A methionine close to the end of the target's chain marks one edge of this binding site, which runs across a group of largely nonpolar helical residues to a loop bearing a phenylalanine and a histidine. The target is methylated-DNA--protein-cysteine methyltransferase, possibly a single domain of it, and the binder is an antibody Fv. Every structure and binding outcome here is a prediction, with no measurement behind it.

Target sequence: MNEIFKKQVWEITKLVPKGKVTSYGAIAKALGFPNHSRHVGKAMGGCPEDVPAHRVISSSGMLSVPEFQTKLEKEGVKIENLKIKNFKNIFWNPMEEI

Starting design: VH: QVQLVESGGVVVQPGGSLRLSCAASGFTLSKYNMHWVRQAPGKGLEWVSLILRILGFTHYSDSVKGRFTISRDNSKNSLYLQMNSLRTEDTALYYCAKEPLFQQPGRGGEAWGQGTLVTVSS VL: QSVLTQPPSASGTPGQRVTISCSGSSAYFDYSDVNWYQHLPGTAPKLLIYSNNKRPSGVPDRFSGSKSGTSASLAISGLQSEDEADYYCAAVSIDSIHVFGGGTKLTVL

The predicted pose of the binder on its target:
Amino acid sequence: MNEIFKKQVWEITKLVPKGKVTSYGAIAKALGFPNHSRHVGKAMGGCPEDVPAHRVISSSGMLSVPEFQTKLEKEGVKIENLKIKNFKNIFWNPMEEI
Amino acid sequence: QVQLVESGGVVVQPGGSLRLSCAASGFTLSKYNMHWVRQAPGKGLEWVSLILRILGFTHYSDSVKGRFTISRDNSKNSLYLQMNSLRTEDTALYYCAKEPLFQQPGRGGEAWGQGTLVTVSS
Amino acid sequence: QSVLTQPPSASGTPGQRVTISCSGSSAYFDYSDVNWYQHLPGTAPKLLIYSNNKRPSGVPDRFSGSKSGTSASLAISGLQSEDEADYYCAAVSIDSIHVFGGGTKLTVL
């Protein structure tokens, strides 16, 4: 995995506010790779502690990493059956927000 | 409607510096990924540099990395290429080009300028 | 030397079908769709094909593209004299390095 791509994924992820979430696909699209959300997911592996990886989830609003539920709930995100409630209301799209 | 106009190409000596400009009209430049592409005499197209819409992330071909800097000035709706440590192999017609938004790629959305000629010669 | 390899030339007569190949390493073709550009000297390049096989508005359907493995192809059916031009494939790596093929000069006989 290219170190430049990983750093760019992390820089976008750091901008996701508390209480908001984004998707792997939205980050991939912002970086010019709309069909490569899996590469964004791989870039989140081993990310620095200051990168809020728990705020990057699938476009369905389902948590694929159940361990992130506690971190998201501490930020005021409501989750039921591993799915974010009001997902549309808290979705942060880098193409629109930055 | 959509127009890109490059300027600043001149004859310059090896080792010299030059800044190219690209003025955009008919669209907001900062909402699109923007590229520089060049063509040396008798050669094919060569991609030079990209500035992404997102956070102004930049990328460079290996042939120019460390010597060229792409930038934009949103208040002037303009793209720039600062070229340092110029070499004779940098002699080329330089185009700027606009990419479409991801949701609408290729729906008449790419635009290119007509180019500005840079000649690096002693 | 381009990392995308195209034949340097191709030719055909009006009405024929010609194809132009583009081969590249998995470093590009696993991460990128292929675009094709038409370049008439003295003009700006023109996008012909994006996303391997899609045409922008205004490009006739006699232009088509395909991609399989490490190879891509541009096909021109019903060849016309105004199709005489240079043709380039283009791709991008995961680290956002963009590349054009070396180009193919198409001559209409």

Numbering is sequential along each chain, not a standard antibody scheme. Binder residues are labelled heavy or light, and residues without a chain label belong to the target. At the outset, CDR-H2 (heavy L52 to heavy H59) covers Q8, I12, L15, L31 and M95, while the light chain meets N2, F5, H36 and H39. Each mutant is compared with the template, the best design up to that point.

The first mutant combines light Y31T and light I97Y. In CDR-L1, light Y31 lies against H39 and hydrogen-bonds to H36 through its backbone; light I97, in CDR-L3, has no lasting contact. The mutant comes out ahead in the prediction and becomes the template, carrying both substitutions forward. Threonine keeps the old contacts, and the new tyrosine reaches F33. That aromatic pairing may help, though neither substitution is tested alone.

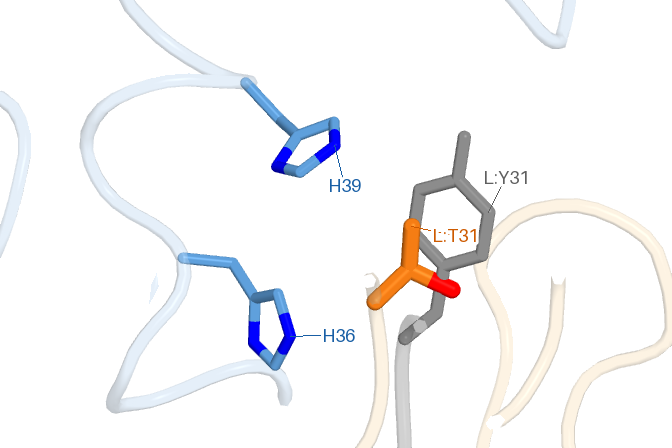
Light Y31T beside target H36 and H39, with the old side chain gray, the new one orange and target residues blue. Each close-up shows one of several predicted models, with close polar atoms joined by dashes; the text goes by what most predictions agree on, which may be fewer bonds.

Next come heavy Q103N, shortening a CDR-H3 residue that rests on K29, and light T31Y, replacing the threonine at H36 and H39. Predicted binding is essentially unchanged, and the template stays. Asparagine leaves K29, while tyrosine lies against both histidines without the backbone hydrogen bond. Either these changes matter little or they cancel.

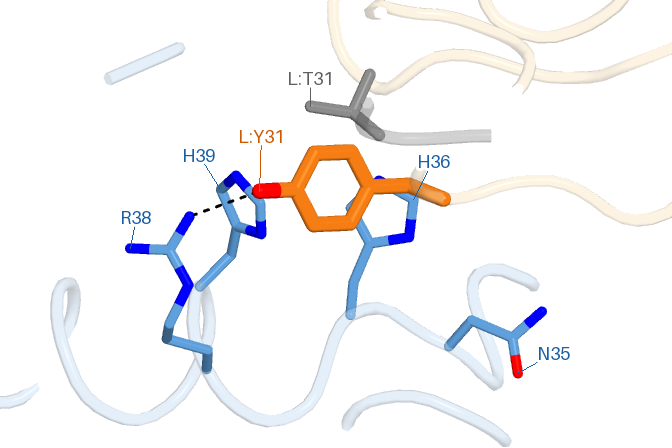
Light T31Y near target N35, H36, R38 and H39.

Heavy F57W enlarges the ring sitting on Q8 and L31, and light Y97A removes the one on F33. This is a far poorer predicted binder. Tryptophan adds E11 and I12, but the pose shifts, heavy H59 loses its hydrogen bond to Q8, and alanine reaches nothing. The larger ring may displace its neighbors, although losing the tyrosine could also contribute.

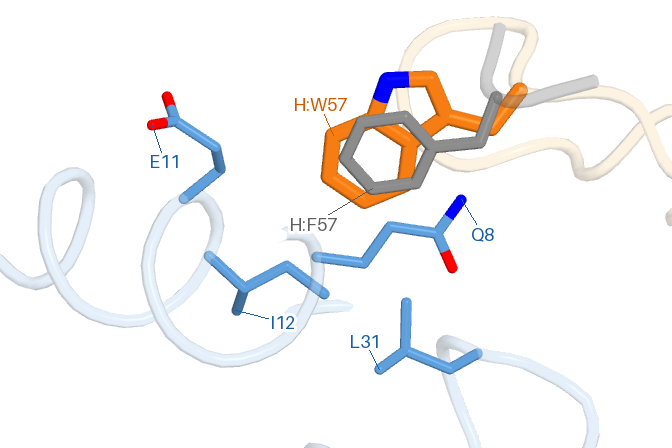
Heavy F57W among target Q8, E11, I12 and L31.

Heavy L55Y, heavy Q103S and light D30H alter residues that touch L15, K29 and, faintly, H36. Together they are predicted to impair binding greatly. Tyrosine still meets L15, serine only grazes K29, and histidine finds no partner. A bulky, polar-tipped ring may suit the L15 surface less well than leucine, but the contacts do not settle the cause.

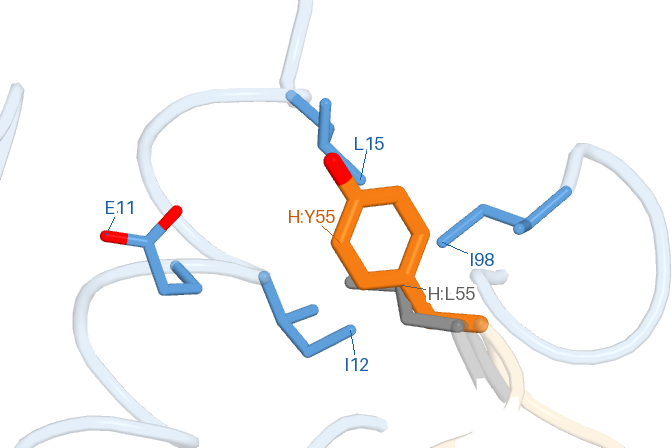
Heavy L55Y with target E11, I12, L15 and I98.

Heavy L52M, at a contact with L31, is now combined with heavy Q103N at K29 and light T31Y at H36 and H39. The result is a better predicted binder, and all three substitutions enter the template. Methionine stays on L31, heavy L55 and heavy F57 gain I12, and asparagine leaves K29. Light Y31 spans F33, H36 and H39 with its backbone bond intact, while light Y97 loses F33. The other two substitutions made no difference as a pair, so methionine is what tips the balance here, perhaps because its flexible chain lets CDR-H2 settle more closely.

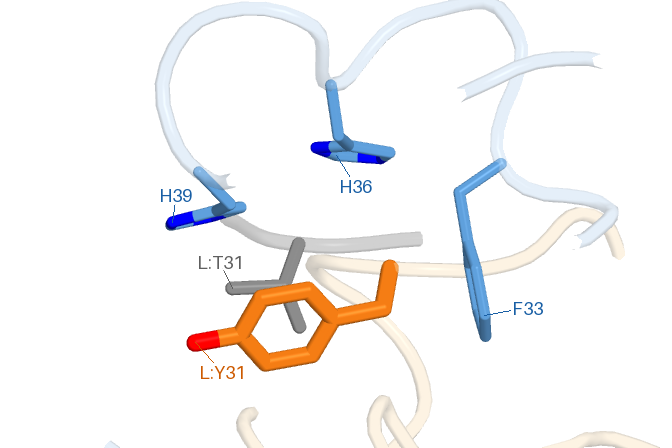
Light T31Y against target F33, H36 and H39.

Heavy G109L and light D33L change residues with no steady hold on the target, and light S96L changes one that brushes L31 and F33. The mutant falls behind in the prediction. Of the leucines, only light L33 even grazes the target, at N35, and heavy L55 slips off I12. The added grease finds little to bury itself against and may disturb the loops.

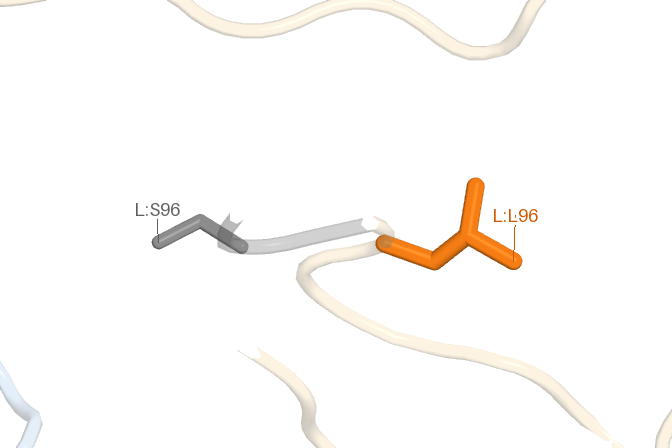
Light S96L, with the old binder laid onto the new pose and no target residue close enough to draw.

Heavy F57I replaces the ring now covering Q8, E11, I12 and L31. With it come heavy H59D, at the hydrogen bond to Q8, and light Y31P, at F33, H36 and H39. Predicted binding is much poorer, and no reliable placement on the target emerges. Both chains lose interface side chains at once, so the blame cannot be divided.

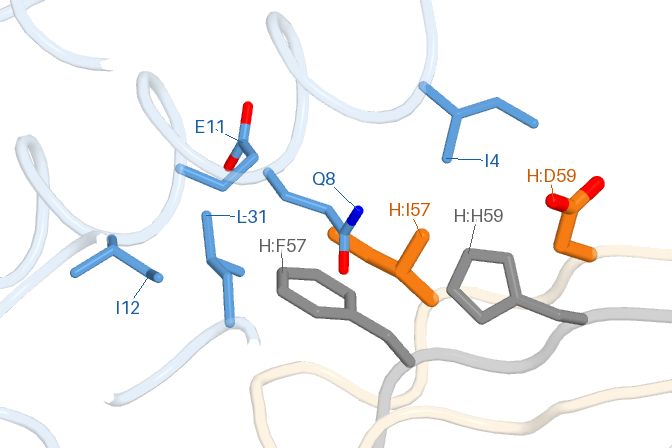
Heavy F57I and heavy H59D near target I4, Q8, E11, I12 and L31.

Heavy R53 lies along M95 and hydrogen-bonds to its backbone. Heavy R53F is tried with heavy F57H, over I12 and its neighbors, and light S96L, at the fringe of L31 and F33. This mutant comes out far behind in the prediction, with its position too uncertain to read contacts. Chemically, phenylalanine cannot donate arginine's hydrogen bond, and histidine is a more polar cover for I12 and L31.

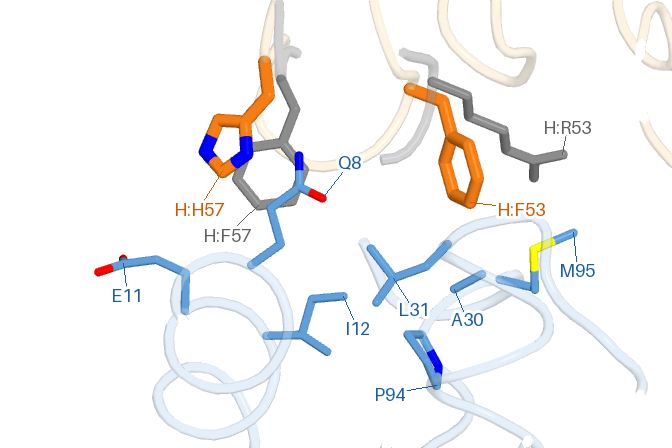
Heavy F57H and heavy R53F with target Q8, E11, I12, A30, L31, P94 and M95.

Another mutant joins heavy F57N, on the patch around I12, with light D30H, whose original residue makes a backbone bond to H36, and light I94V, which trims a contact with F5 and F33. It is a much poorer predicted binder and has no dependable pose. Shrinking two nonpolar contacts together plausibly leaves too little surface buried.

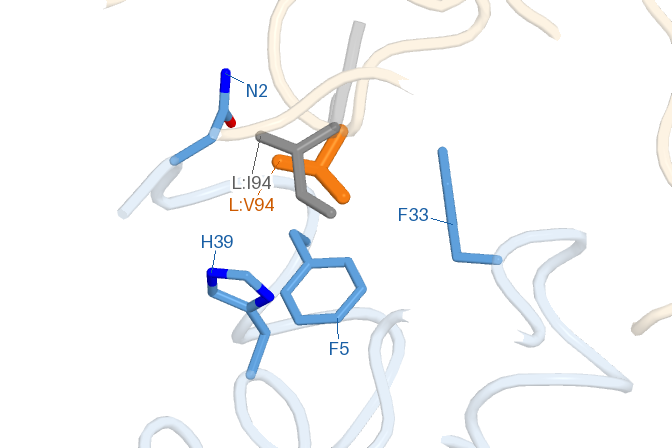
Light I94V near target N2, F5, F33 and H39.

Heavy R53N shortens the residue on M95, light Y31F removes the hydroxyl from the ring at F33, H36 and H39, and light S96D puts a charge beside L31 and F33. The set is predicted to impair binding severely. Phenylalanine keeps H39 and the backbone bond to H36, but neither asparagine nor aspartate engages, and light D95 loses N2, I4 and F5. Weakening at both edges of the site may explain the drop.

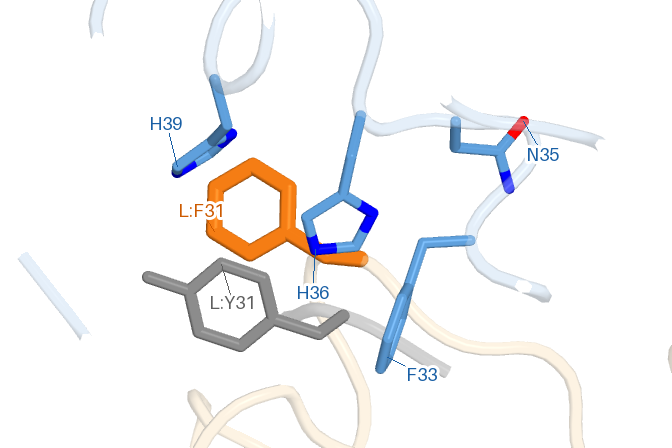
Light Y31F with target F33, N35, H36 and H39.

Heavy F102A and light D33L both replace residues without a regular target partner. The pair comes out behind in the prediction. Leucine picks up P34, but light Y31 leaves F33 and light D95 leaves N2 and I4. Both mutants carrying light D33L have fallen behind, hinting that the aspartate supports the light-chain loops.

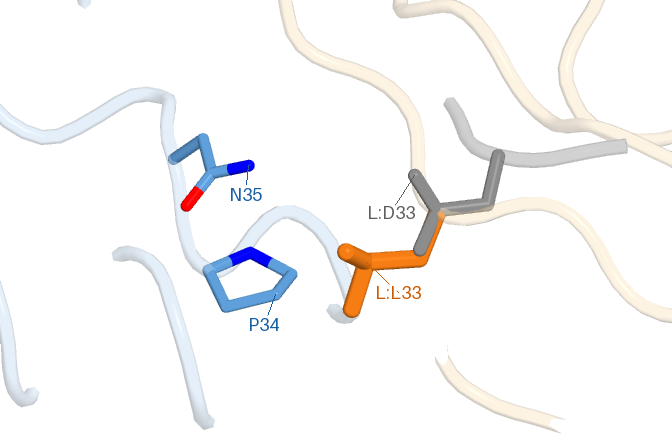
Light D33L beside target P34 and N35.

Heavy M52L restores leucine at L31, heavy R53A truncates the side chain on M95, and light Y97A removes a ring that no longer holds the target. The prediction puts this mutant far behind. Leucine keeps L31, but alanine loses M95, and CDR-H2 also gives up contacts with Q8, E11 and I12. The loop probably loosens, through the missing arginine, the missing methionine or both.

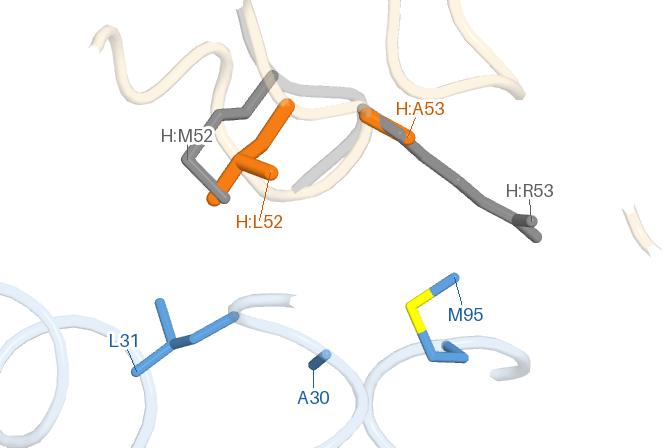
Heavy M52L and heavy R53A near target A30, L31 and M95.

Light D30Y alters the residue whose backbone bonds to H36, and light S93T one that skims F33. Predicted binding holds about level, so the template is retained. Tyrosine only brushes H36 and H39, and threonine still skims F33. Both positions seem peripheral, and this backbone bond appears dispensable.

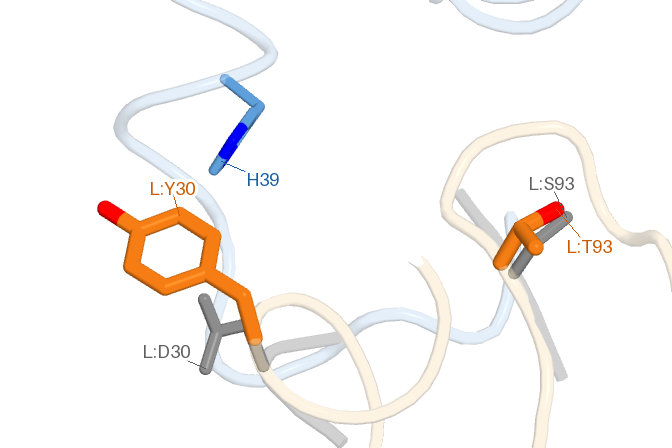
Light D30Y and light S93T near target H39.

Light D30Y, at H36, returns with heavy F57V, on the I12 patch, and light Y31D, at F33 and the histidines. This is a far poorer predicted binder, lacking any trustworthy pose. Since light D30Y was tolerated before, suspicion falls on the two lost aromatic rings.

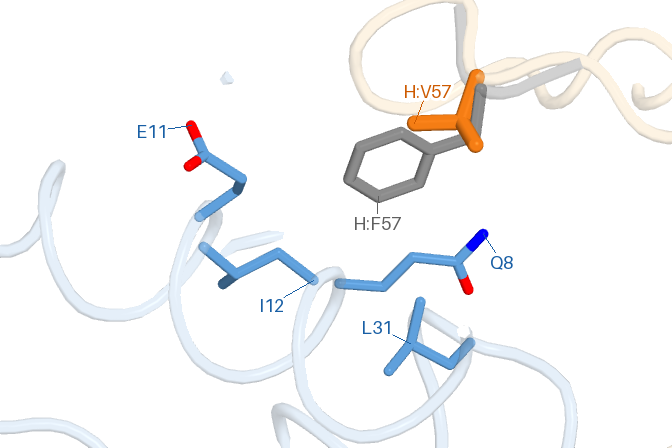
Heavy F57V with target Q8, E11, I12 and L31, the mutant laid onto the earlier design's pose.

Heavy F102A and heavy E110A strip two CDR-H3 side chains that have no stable target contact. The prediction is on a par with the template, which stays. Heavy A102 just grazes P34, and heavy A110 touches nothing. This tolerance further implicates light D33L in the earlier pairing with heavy F102A.

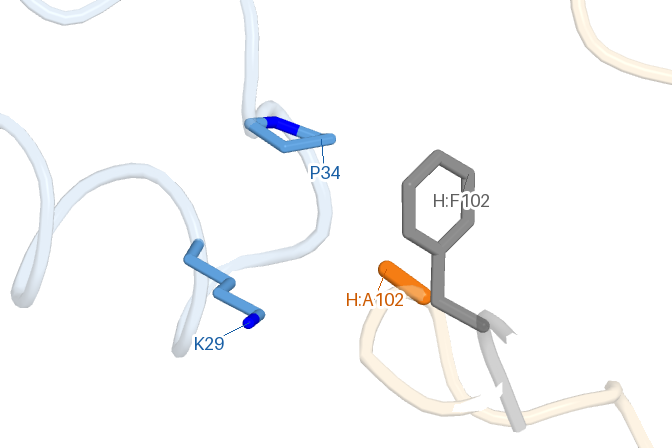
Heavy F102A near target K29 and P34.

Heavy R53T changes the M95 contact, heavy L55T the leucine spanning E11, I12, L15 and I98, and light S96R the serine near L31 and F33. The mutant trails far behind in the prediction. The new arginine bonds to the L31 backbone and rests on F33, but heavy T53 has no partner and heavy T55 meets only Q8. The pose shifts, pulling heavy F57 off E11, I12 and L31; the new hydrogen bond apparently cannot repay the lost packing.

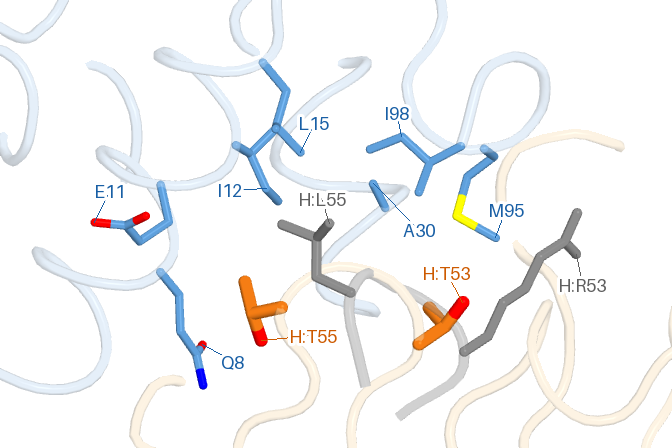
Heavy L55T and heavy R53T with target Q8, E11, I12, L15, A30, M95 and I98.

Heavy R53H, at M95, is paired with heavy L55S, at E11, I12, L15 and I98. The pair is predicted to impair binding greatly. Histidine preserves both the packing on M95 and the bond to its backbone, whereas serine scarcely reaches L15. The lost leucine is therefore the likelier cause, though histidine is not tested alone.

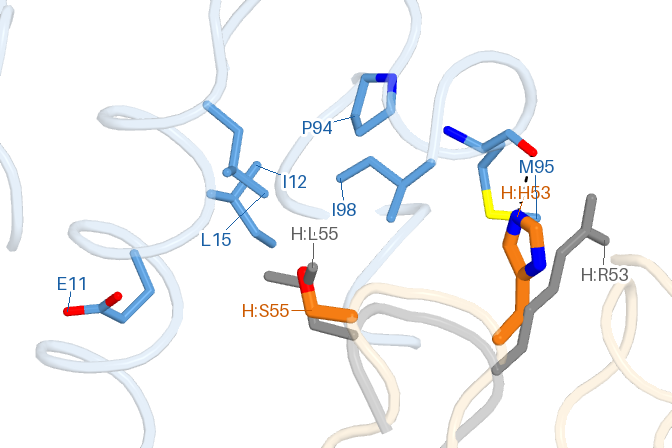
Heavy L55S and heavy R53H with target E11, I12, L15, P94, M95 and I98.

The best design overall is the template from the fifth mutant, a far better predicted binder than the start, with a confidently modelled interface. It carries heavy L52M, heavy Q103N and light I97Y, with light Y31 restored.

Final design: VH: QVQLVESGGVVVQPGGSLRLSCAASGFTLSKYNMHWVRQAPGKGLEWVSLIMRILGFTHYSDSVKGRFTISRDNSKNSLYLQMNSLRTEDTALYYCAKEPLFNQPGRGGEAWGQGTLVTVSS VL: QSVLTQPPSASGTPGQRVTISCSGSSAYFDYSDVNWYQHLPGTAPKLLIYSNNKRPSGVPDRFSGSKSGTSASLAISGLQSEDEADYYCAAVSIDSYHVFGGGTKLTVL

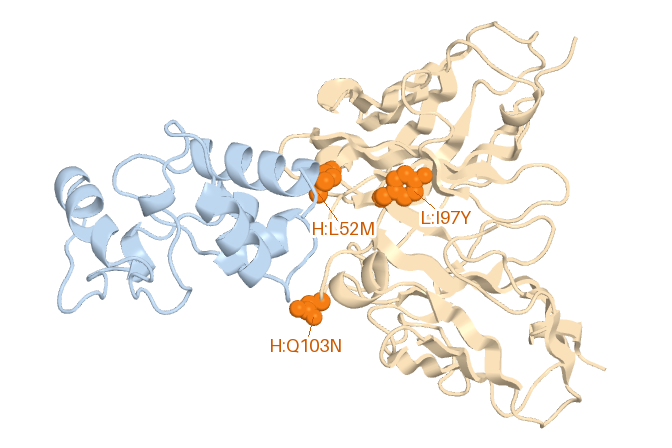
The whole final complex, with the target pale blue, the binder pale orange and side chains that differ from the start as orange spheres.

For this target, the predictions favor a close-fitting, mostly nonpolar CDR-H2: flexible heavy M52 on L31, aliphatic heavy I54 and heavy L55 across I12, L15, P94 and I98, and the plain ring of heavy F57 over Q8, E11, I12 and L31. At its edges, heavy R53 supplies reach and a hydrogen bond to the M95 backbone, and heavy H59 bonds to Q8. In the light chain, they favor light Y31 at F33, H36 and H39, although threonine also serves in an earlier template, with nonpolar light I94 on F5 and F33 and light D95 bonding to the F5 backbone. The tested CDR-H3 positions contribute little direct contact. The changes to avoid, judging from mutants that all carry several substitutions, are replacing heavy F57 or heavy R53, making heavy L55 polar or bulky, and putting leucine at light D33.